Designing a minibinder against a phage tail assembly protein

The target was a phage tail assembly protein from Betaproteobacteria, or possibly one domain of it. Its binding site combined valine-rich strands and loops with exposed backbone groups and several acidic side chains.

Target sequence: MITQVGVLPVGIEVDGVVHSEFELRPQLVRDSIEALKDERAVGNDSLFGLALLAQQLMKLGSLQKEQITLDLLLDAYDVDMSVLMEAAASLRERLKTFRGEASQPAQAAATTA

Starting binder, 64 residues in three helices: SAEETRRALRAVVEGTEEYFDKMSEAQQAAALERKAWAERLLGMPDEEMMRSFEAYARRVLGLN

Modelled complex:
Amino acid sequence: MITQVGVLPVGIEVDGVVHSEFELRPQLVRDSIEALKDERAVGNDSLFGLALLAQQLMKLGSLQKEQITLDLLLDAYDVDMSVLMEAAASLRERLKTFRGEASQPAQAAATTA
Amino acid sequence: SAEETRRALRAVVEGTEEYFDKMSEAQQAAALERKAWAERLLGMPDEEMMRSFEAYARRVLGLN
């Protein structure tokens, strides 16, 4: 599975700690289903898009995955969300040419970039 | 790609400069460190910059 790493210009502060570094995975059908569980995302394309990003974020600083929610992203500055959206778009473009696990070593290194 | 990585690093620098006055004190301190880091990488040739970016990402995100 390929991923996209990046850095938020401002970062999101939780309990005095700023979380700026992120890793996104490709969007799955499950992510859409999970995003729609938040009724605010129903009929609101902007909120739905943010809920999808929250599902795709594997890492954001040192936050636990359960802390990476739509509400967390709603507190971010727009420049940070622009960076996340661009990273998601870049990941989608890279996925078009990705040949699967045969091209990735079975290691913990960031060879998915 | 190196080009995409440079664009991301420039976004860090520009975003810090544009939004600095709107940041909390914690965000400001972190942003100055990230800006200094991004400026260092932007001053490197592509190969060195890519190695440094990948090493940073692995360390901070626990990717190995």

Every structure and binding outcome here came from computation, with nothing measured experimentally.

In the starting model, the binder's first helix lay against target Tyr77, Asp78 and Val79. The second met the target loop from Leu8 to Gly11, and the third covered target Val5 and the strand from Glu21 to Glu23. Each variant was made from, and compared with, the best design at that point, called the parent.

1. Serine in place of Gln27, in the binder's second helix, was predicted to impair binding. The glutamine had hydrogen-bonded to the backbone of target Gly11 and rested against target Val18. The variant could not be placed reliably on the target, but serine was probably too short to do either job.

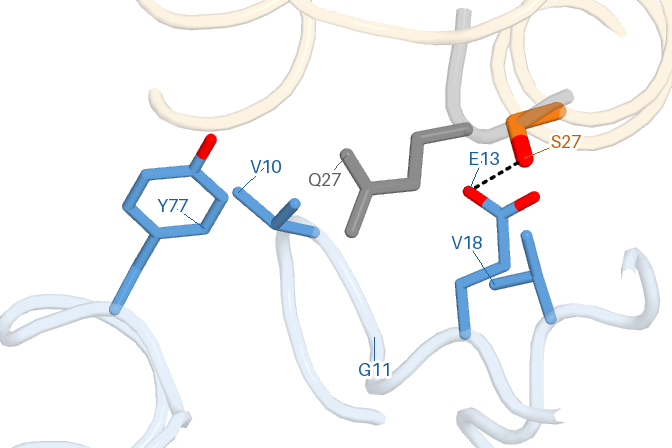
Serine (orange) in place of binder Gln27 (gray), with target residues including Gly11 and Val18 in blue. Dashes in these pictures mark polar contacts in a single prediction; the text counts only contacts that most of the models share.

2. Methionine in place of Ala11, with histidine in place of Arg58, left predicted binding about the same. In the first helix, methionine packed against target Val83, which alanine had only grazed. Neither residue at position 58, in the third helix, engaged the target consistently. The added packing brought no evident gain, and neither change was kept.

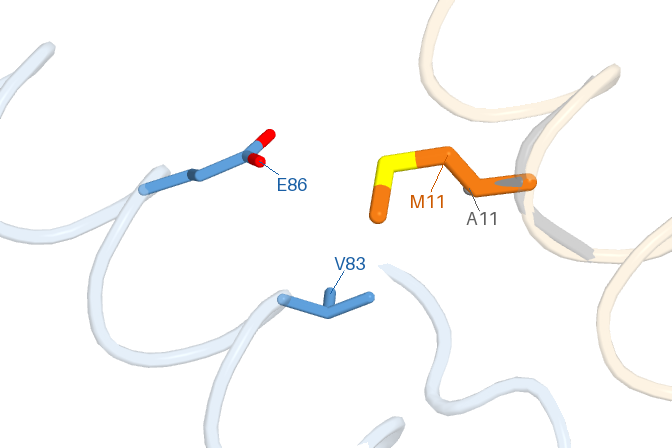
Methionine in place of binder Ala11, with target Val83 and Glu86.

3. Histidine in place of Leu63 made little difference to predicted binding. The leucine, in the binder's terminal loop, had leaned on target Glu23. Histidine found no lasting partner, but binder Leu61 picked up contact with that glutamate, which may have compensated. The parent was retained.

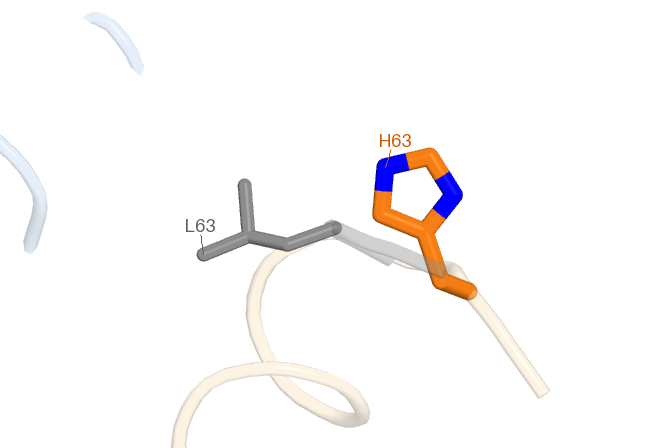
Histidine in place of binder Leu63, with the old binder overlaid on the new pose and no target residue near enough to draw.

4. Valine in place of Met23 and lysine in place of Tyr56 were together predicted to impair binding. Met23, in the loop after the first helix, had covered target Val10, while Tyr56 in the third helix had both packed against and hydrogen-bonded to target Glu21. No dependable pose emerged, and either change could have been responsible.

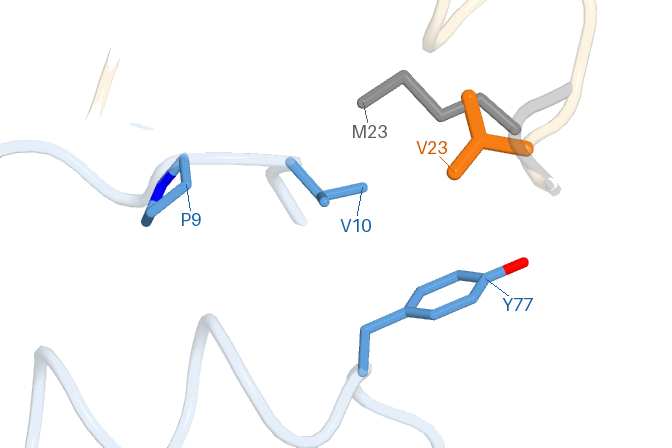
Valine in place of binder Met23, with target Pro9, Val10 and Tyr77.

5. Glutamine in place of Arg34 was predicted to impair binding severely. From the second helix, the arginine had hydrogen-bonded to target Ser20 and to the backbone of target Leu8, Pro9 and Val10. A guanidinium group can donate to several carbonyls at once. The shorter, neutral glutamine presumably could not reproduce that network, and the variant's placement became uncertain.

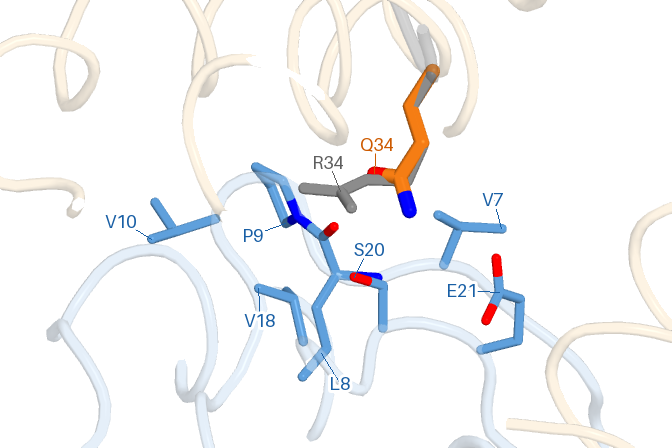
Glutamine in place of binder Arg34, overlaid on the earlier pose beside target Leu8, Pro9, Val10 and Ser20.

6. Proline in place of Ala57, in the third helix, was predicted to improve binding greatly. Proline kept alanine's contact with target Val5 and also reached target Glu21. Nearby, binder Tyr56 gained packing against target Val7, and binder Leu61 against target Gly61. Proline usually strains a helix, so its extra nonpolar bulk, or a local adjustment of the backbone, may have outweighed that cost. This variant became the parent.

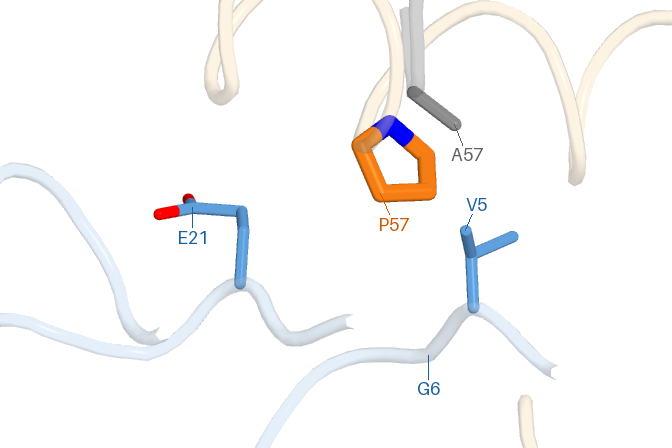
Proline in place of binder Ala57, with target Val5, Gly6 and Glu21.

7. Leucine in place of Gln27 sharply impaired predicted binding, leaving no trustworthy pose. Leucine might suit target Val18, but its side chain cannot hydrogen-bond to the backbone of target Gly11. Taken with the serine result, this suggested that the position needed both length and a polar tip.

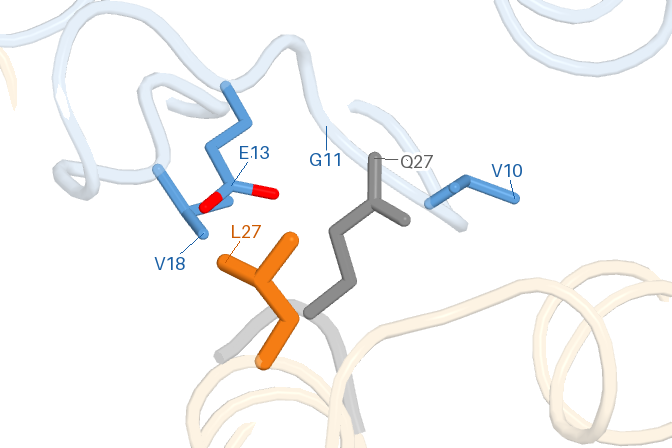
Leucine in place of binder Gln27, overlaid on the earlier pose beside target Val10, Gly11, Glu13 and Val18.

8. A variant with histidine in place of Lys22 and methionine in place of Phe53 was predicted to impair binding greatly. Lys22, at the end of the first helix, had made a backbone hydrogen bond with target Tyr77. Phe53, in the third, had only brushed target Gln4, Val5 and Gly6. These modest contacts did not explain why the modelled complex became unreliable, or which change mattered.

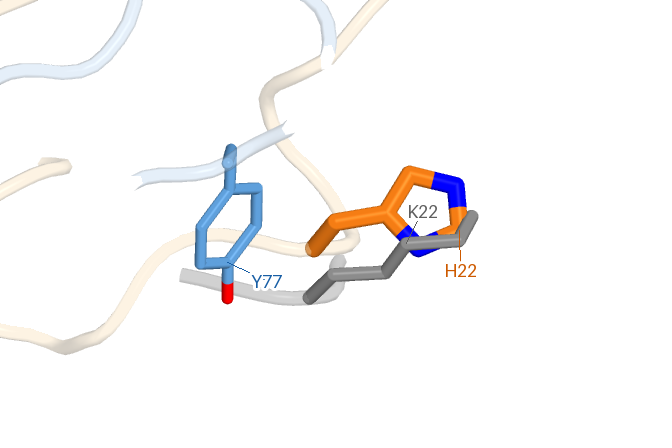
Histidine in place of binder Lys22, with target Tyr77.

9. Lysines in place of both Tyr56 and Leu61 were predicted to impair binding heavily. The tyrosine had engaged target Val7 and Glu21, and the leucine had nestled against target Glu21, Phe22, Lys59 and Gly61. The variant had no well-defined position. Although this target strand carried glutamates, added positive charge seemed a poor substitute for the third helix's aromatic and aliphatic packing.

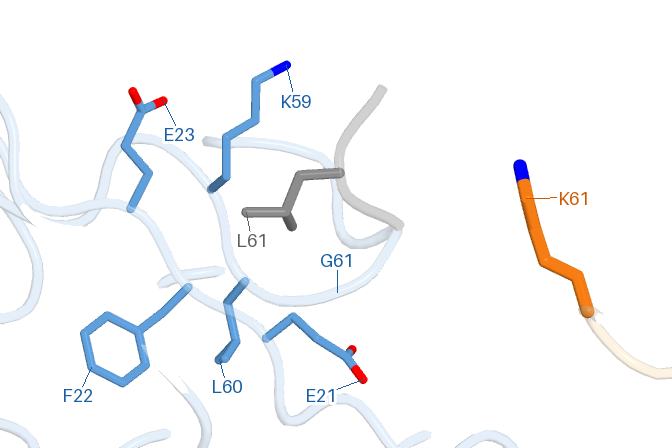
Lysine in place of binder Leu61, overlaid on the earlier pose beside target Glu21, Phe22, Lys59 and Gly61.

10. Glycine in place of Tyr19, combined with leucine in place of Arg34, greatly impaired predicted binding. From the first helix, Tyr19 had sat against target Val10, Tyr77 and Val79 and hydrogen-bonded to target Asp78. Glycine removed that side chain entirely, while leucine lacked the arginine's donors for the target backbone. Either loss could have accounted for the absence of a credible pose.

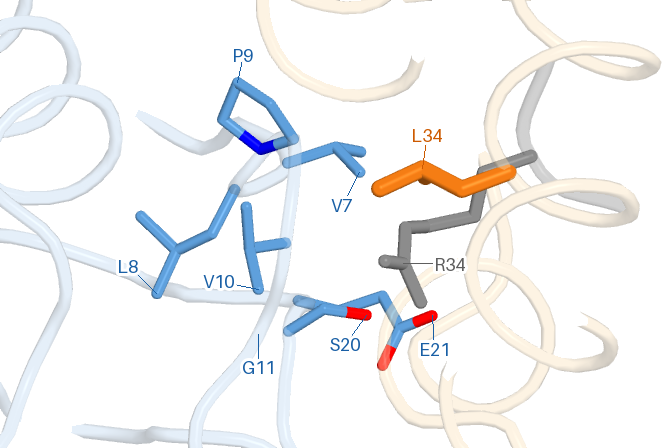
Leucine in place of binder Arg34, overlaid on the earlier pose beside target Leu8, Pro9, Val10 and Ser20.

11. Isoleucine in place of Thr16, in the first helix, was predicted to improve binding. Threonine had scarcely reached target Pro9, whereas isoleucine packed against it. A larger, wholly nonpolar side chain probably suited the proline ring better, and the gain came even though binder Pro57 lost contact with target Glu21. The new parent carried Ile16 and Pro57.

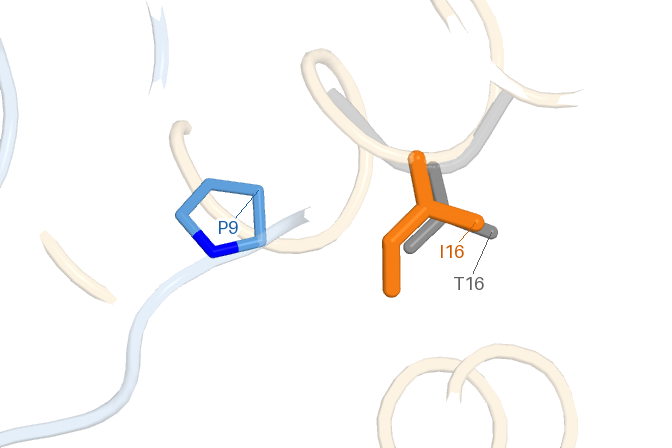
Isoleucine in place of binder Thr16, with target Pro9.

12. Histidine in place of Ser24, in the loop between the first two helices, was predicted to impair binding severely. Serine had hydrogen-bonded to target Glu13, but histidine only skimmed that residue and target Gly16. Hydrogen bonds also vanished from binder Tyr19, Lys22 and Gln27 to target Asp78, Tyr77 and Gly11, respectively. The bulkier ring apparently unsettled this whole polar region, and new packing elsewhere against target Val5, Val7 and Pro9 did not make up for it.

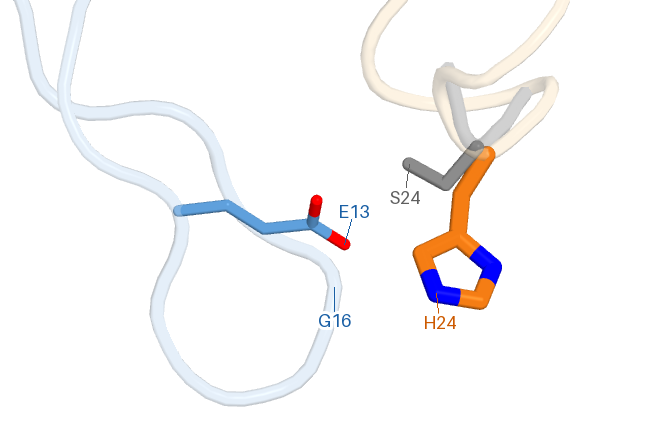
Histidine in place of binder Ser24, with the old binder overlaid on the new pose beside target Glu13 and Gly16.

13. With aspartate in place of Arg34 and threonine in place of Arg58, predicted binding was greatly impaired and no convincing pose was found. In this parent Arg58 had lain against target Val5, so its loss may have contributed. Aspartate was the likelier cause, since it offered a short, negative side chain to the target backbone groups that had accepted hydrogen bonds from Arg34.

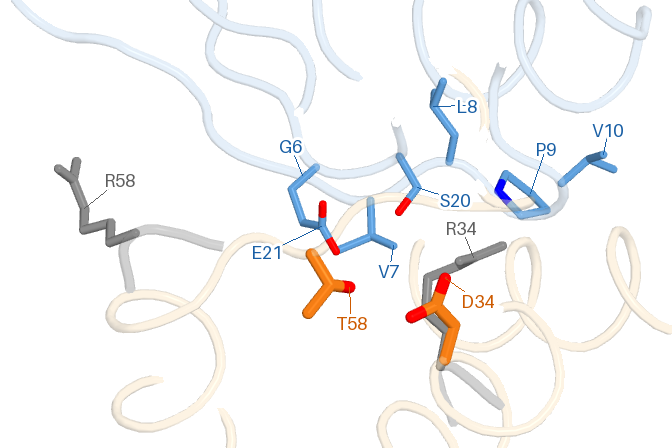
Aspartate and threonine in place of binder Arg34 and Arg58, overlaid on the earlier pose beside target Gly6 through Val10, Ser20 and Glu21.

14. Tyrosine in place of Arg34 was predicted to impair binding. The ring preserved packing against target Val7 and Ser20, but the hydrogen bonds to the target loop and Ser20 were gone. Tyr34 instead contacted and hydrogen-bonded to target Glu21, which binder Tyr56 released, and binder Leu61 lost target Phe22. Filling the space evidently did not replace arginine's chemistry.

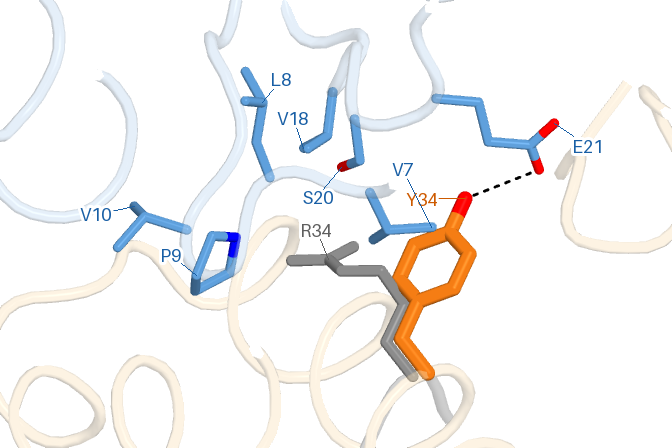
Tyrosine in place of binder Arg34, with target Val7 through Val10, Ser20 and Glu21.

15. Leucine in place of Ala30, together with tyrosine in place of Arg34, was predicted to impair binding greatly. In the second helix, leucine touched target Val18 as alanine had, but the binder shifted. Tyr34 made none of arginine's hydrogen bonds, and neither it nor binder Tyr56 hydrogen-bonded to target Glu21. Since the tyrosine alone had cost less, position 30 seemed to have little room for bulk, at least in this combination.

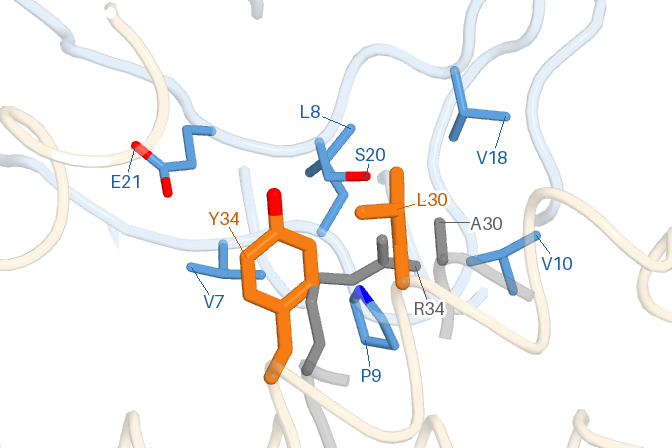
Leucine and tyrosine in place of binder Ala30 and Arg34, with target Val7, Val18, Ser20 and Glu21.

16. Tryptophan in place of Ala11 impaired predicted binding. Where alanine had made only glancing contact with target Pro9 and Val83, the indole lay against target Ser82 and Val83, and binder Pro57 regained target Glu21. The contacts did not explain the setback, though, as with methionine, extra packing here went unrewarded.

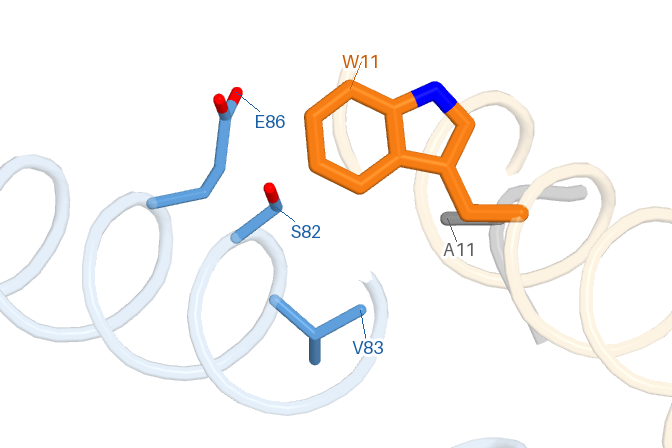
Tryptophan in place of binder Ala11, with target Ser82, Val83 and Glu86.

17. Glutamate in place of Lys22 and leucine in place of Pro57 were together predicted to improve binding. Glu22 kept the backbone hydrogen bond with target Tyr77 and added packing against it, while Leu57 reached target Glu21 as well as Val5. The binder shifted, and its Leu61 gained a backbone hydrogen bond with target Lys59. It gave up the salt bridge from its Arg7 to target Glu86, along with some packing on target Val5 and Val7. Leucine may have supplied nonpolar bulk in a form better suited to a helix, but neither change was tested alone. Both passed into the parent.

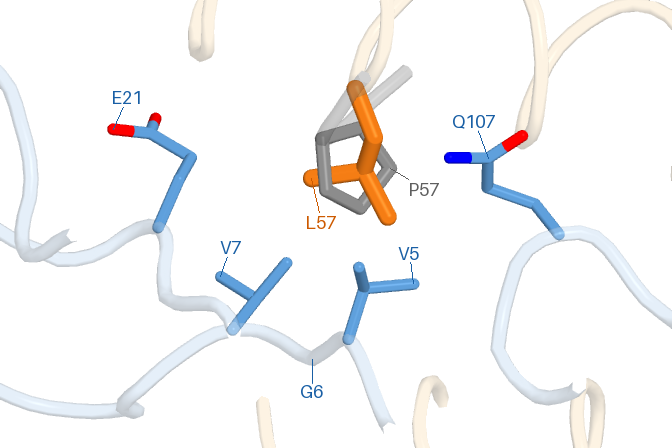
Leucine in place of binder Pro57, with target Val5, Gly6, Val7, Glu21 and Gln107.

18. Tyrosine in place of Leu61 was predicted to impair binding severely. It kept leucine's packing partners, added target Val5, and hydrogen-bonded to the backbone of target Gly6, Glu21 and Phe22, while the backbone hydrogen bond with target Lys59 disappeared. The ring may have fitted awkwardly, but the contacts alone did not account for so large a loss.

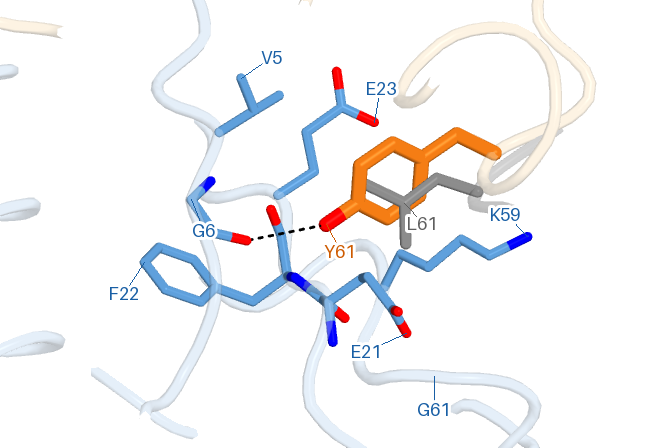
Tyrosine in place of binder Leu61, with target Val5, Gly6, Glu21, Phe22 and Lys59.

The best design overall was variant 17, with isoleucine in place of Thr16, glutamate in place of Lys22 and leucine in place of the original Ala57. Its interface was modelled with confidence, and its predicted binding was far better than that of the starting design.

Final binder: SAEETRRALRAVVEGIEEYFDEMSEAQQAAALERKAWAERLLGMPDEEMMRSFEAYLRRVLGLN

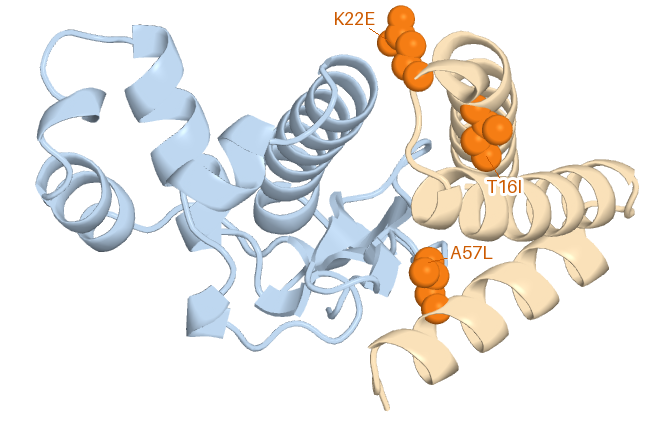
The whole final complex, with the target pale blue, the binder pale orange and the side chains that differ from the start as orange spheres.

Against this target, the predictions favored a closely matched polar center: binder Arg34 addressing the backbone of target Leu8 to Val10, a long, polar Gln27 reaching target Gly11, and a small Ser24 beside target Glu13. Every replacement tried at those binder positions impaired predicted binding, and the neighboring position 30 appeared best left small.

Around that center, the models favored nonpolar packing, with isoleucine at binder position 16 against target Pro9 and something larger than alanine at 57 against target Val5. Glutamate at 22 was supported only alongside Leu57. Binder Tyr19 and Tyr56 combined ring packing with hydrogen bonds to target Asp78 and Glu21, though neither was changed alone, and leucine remained the preferred residue at 61. The predictions argued against swapping the third helix's packing residues for lysines, placing large aromatic rings at binder positions 11 or 61, and accepting extra contacts at the expense of the existing hydrogen bonds to the target loop.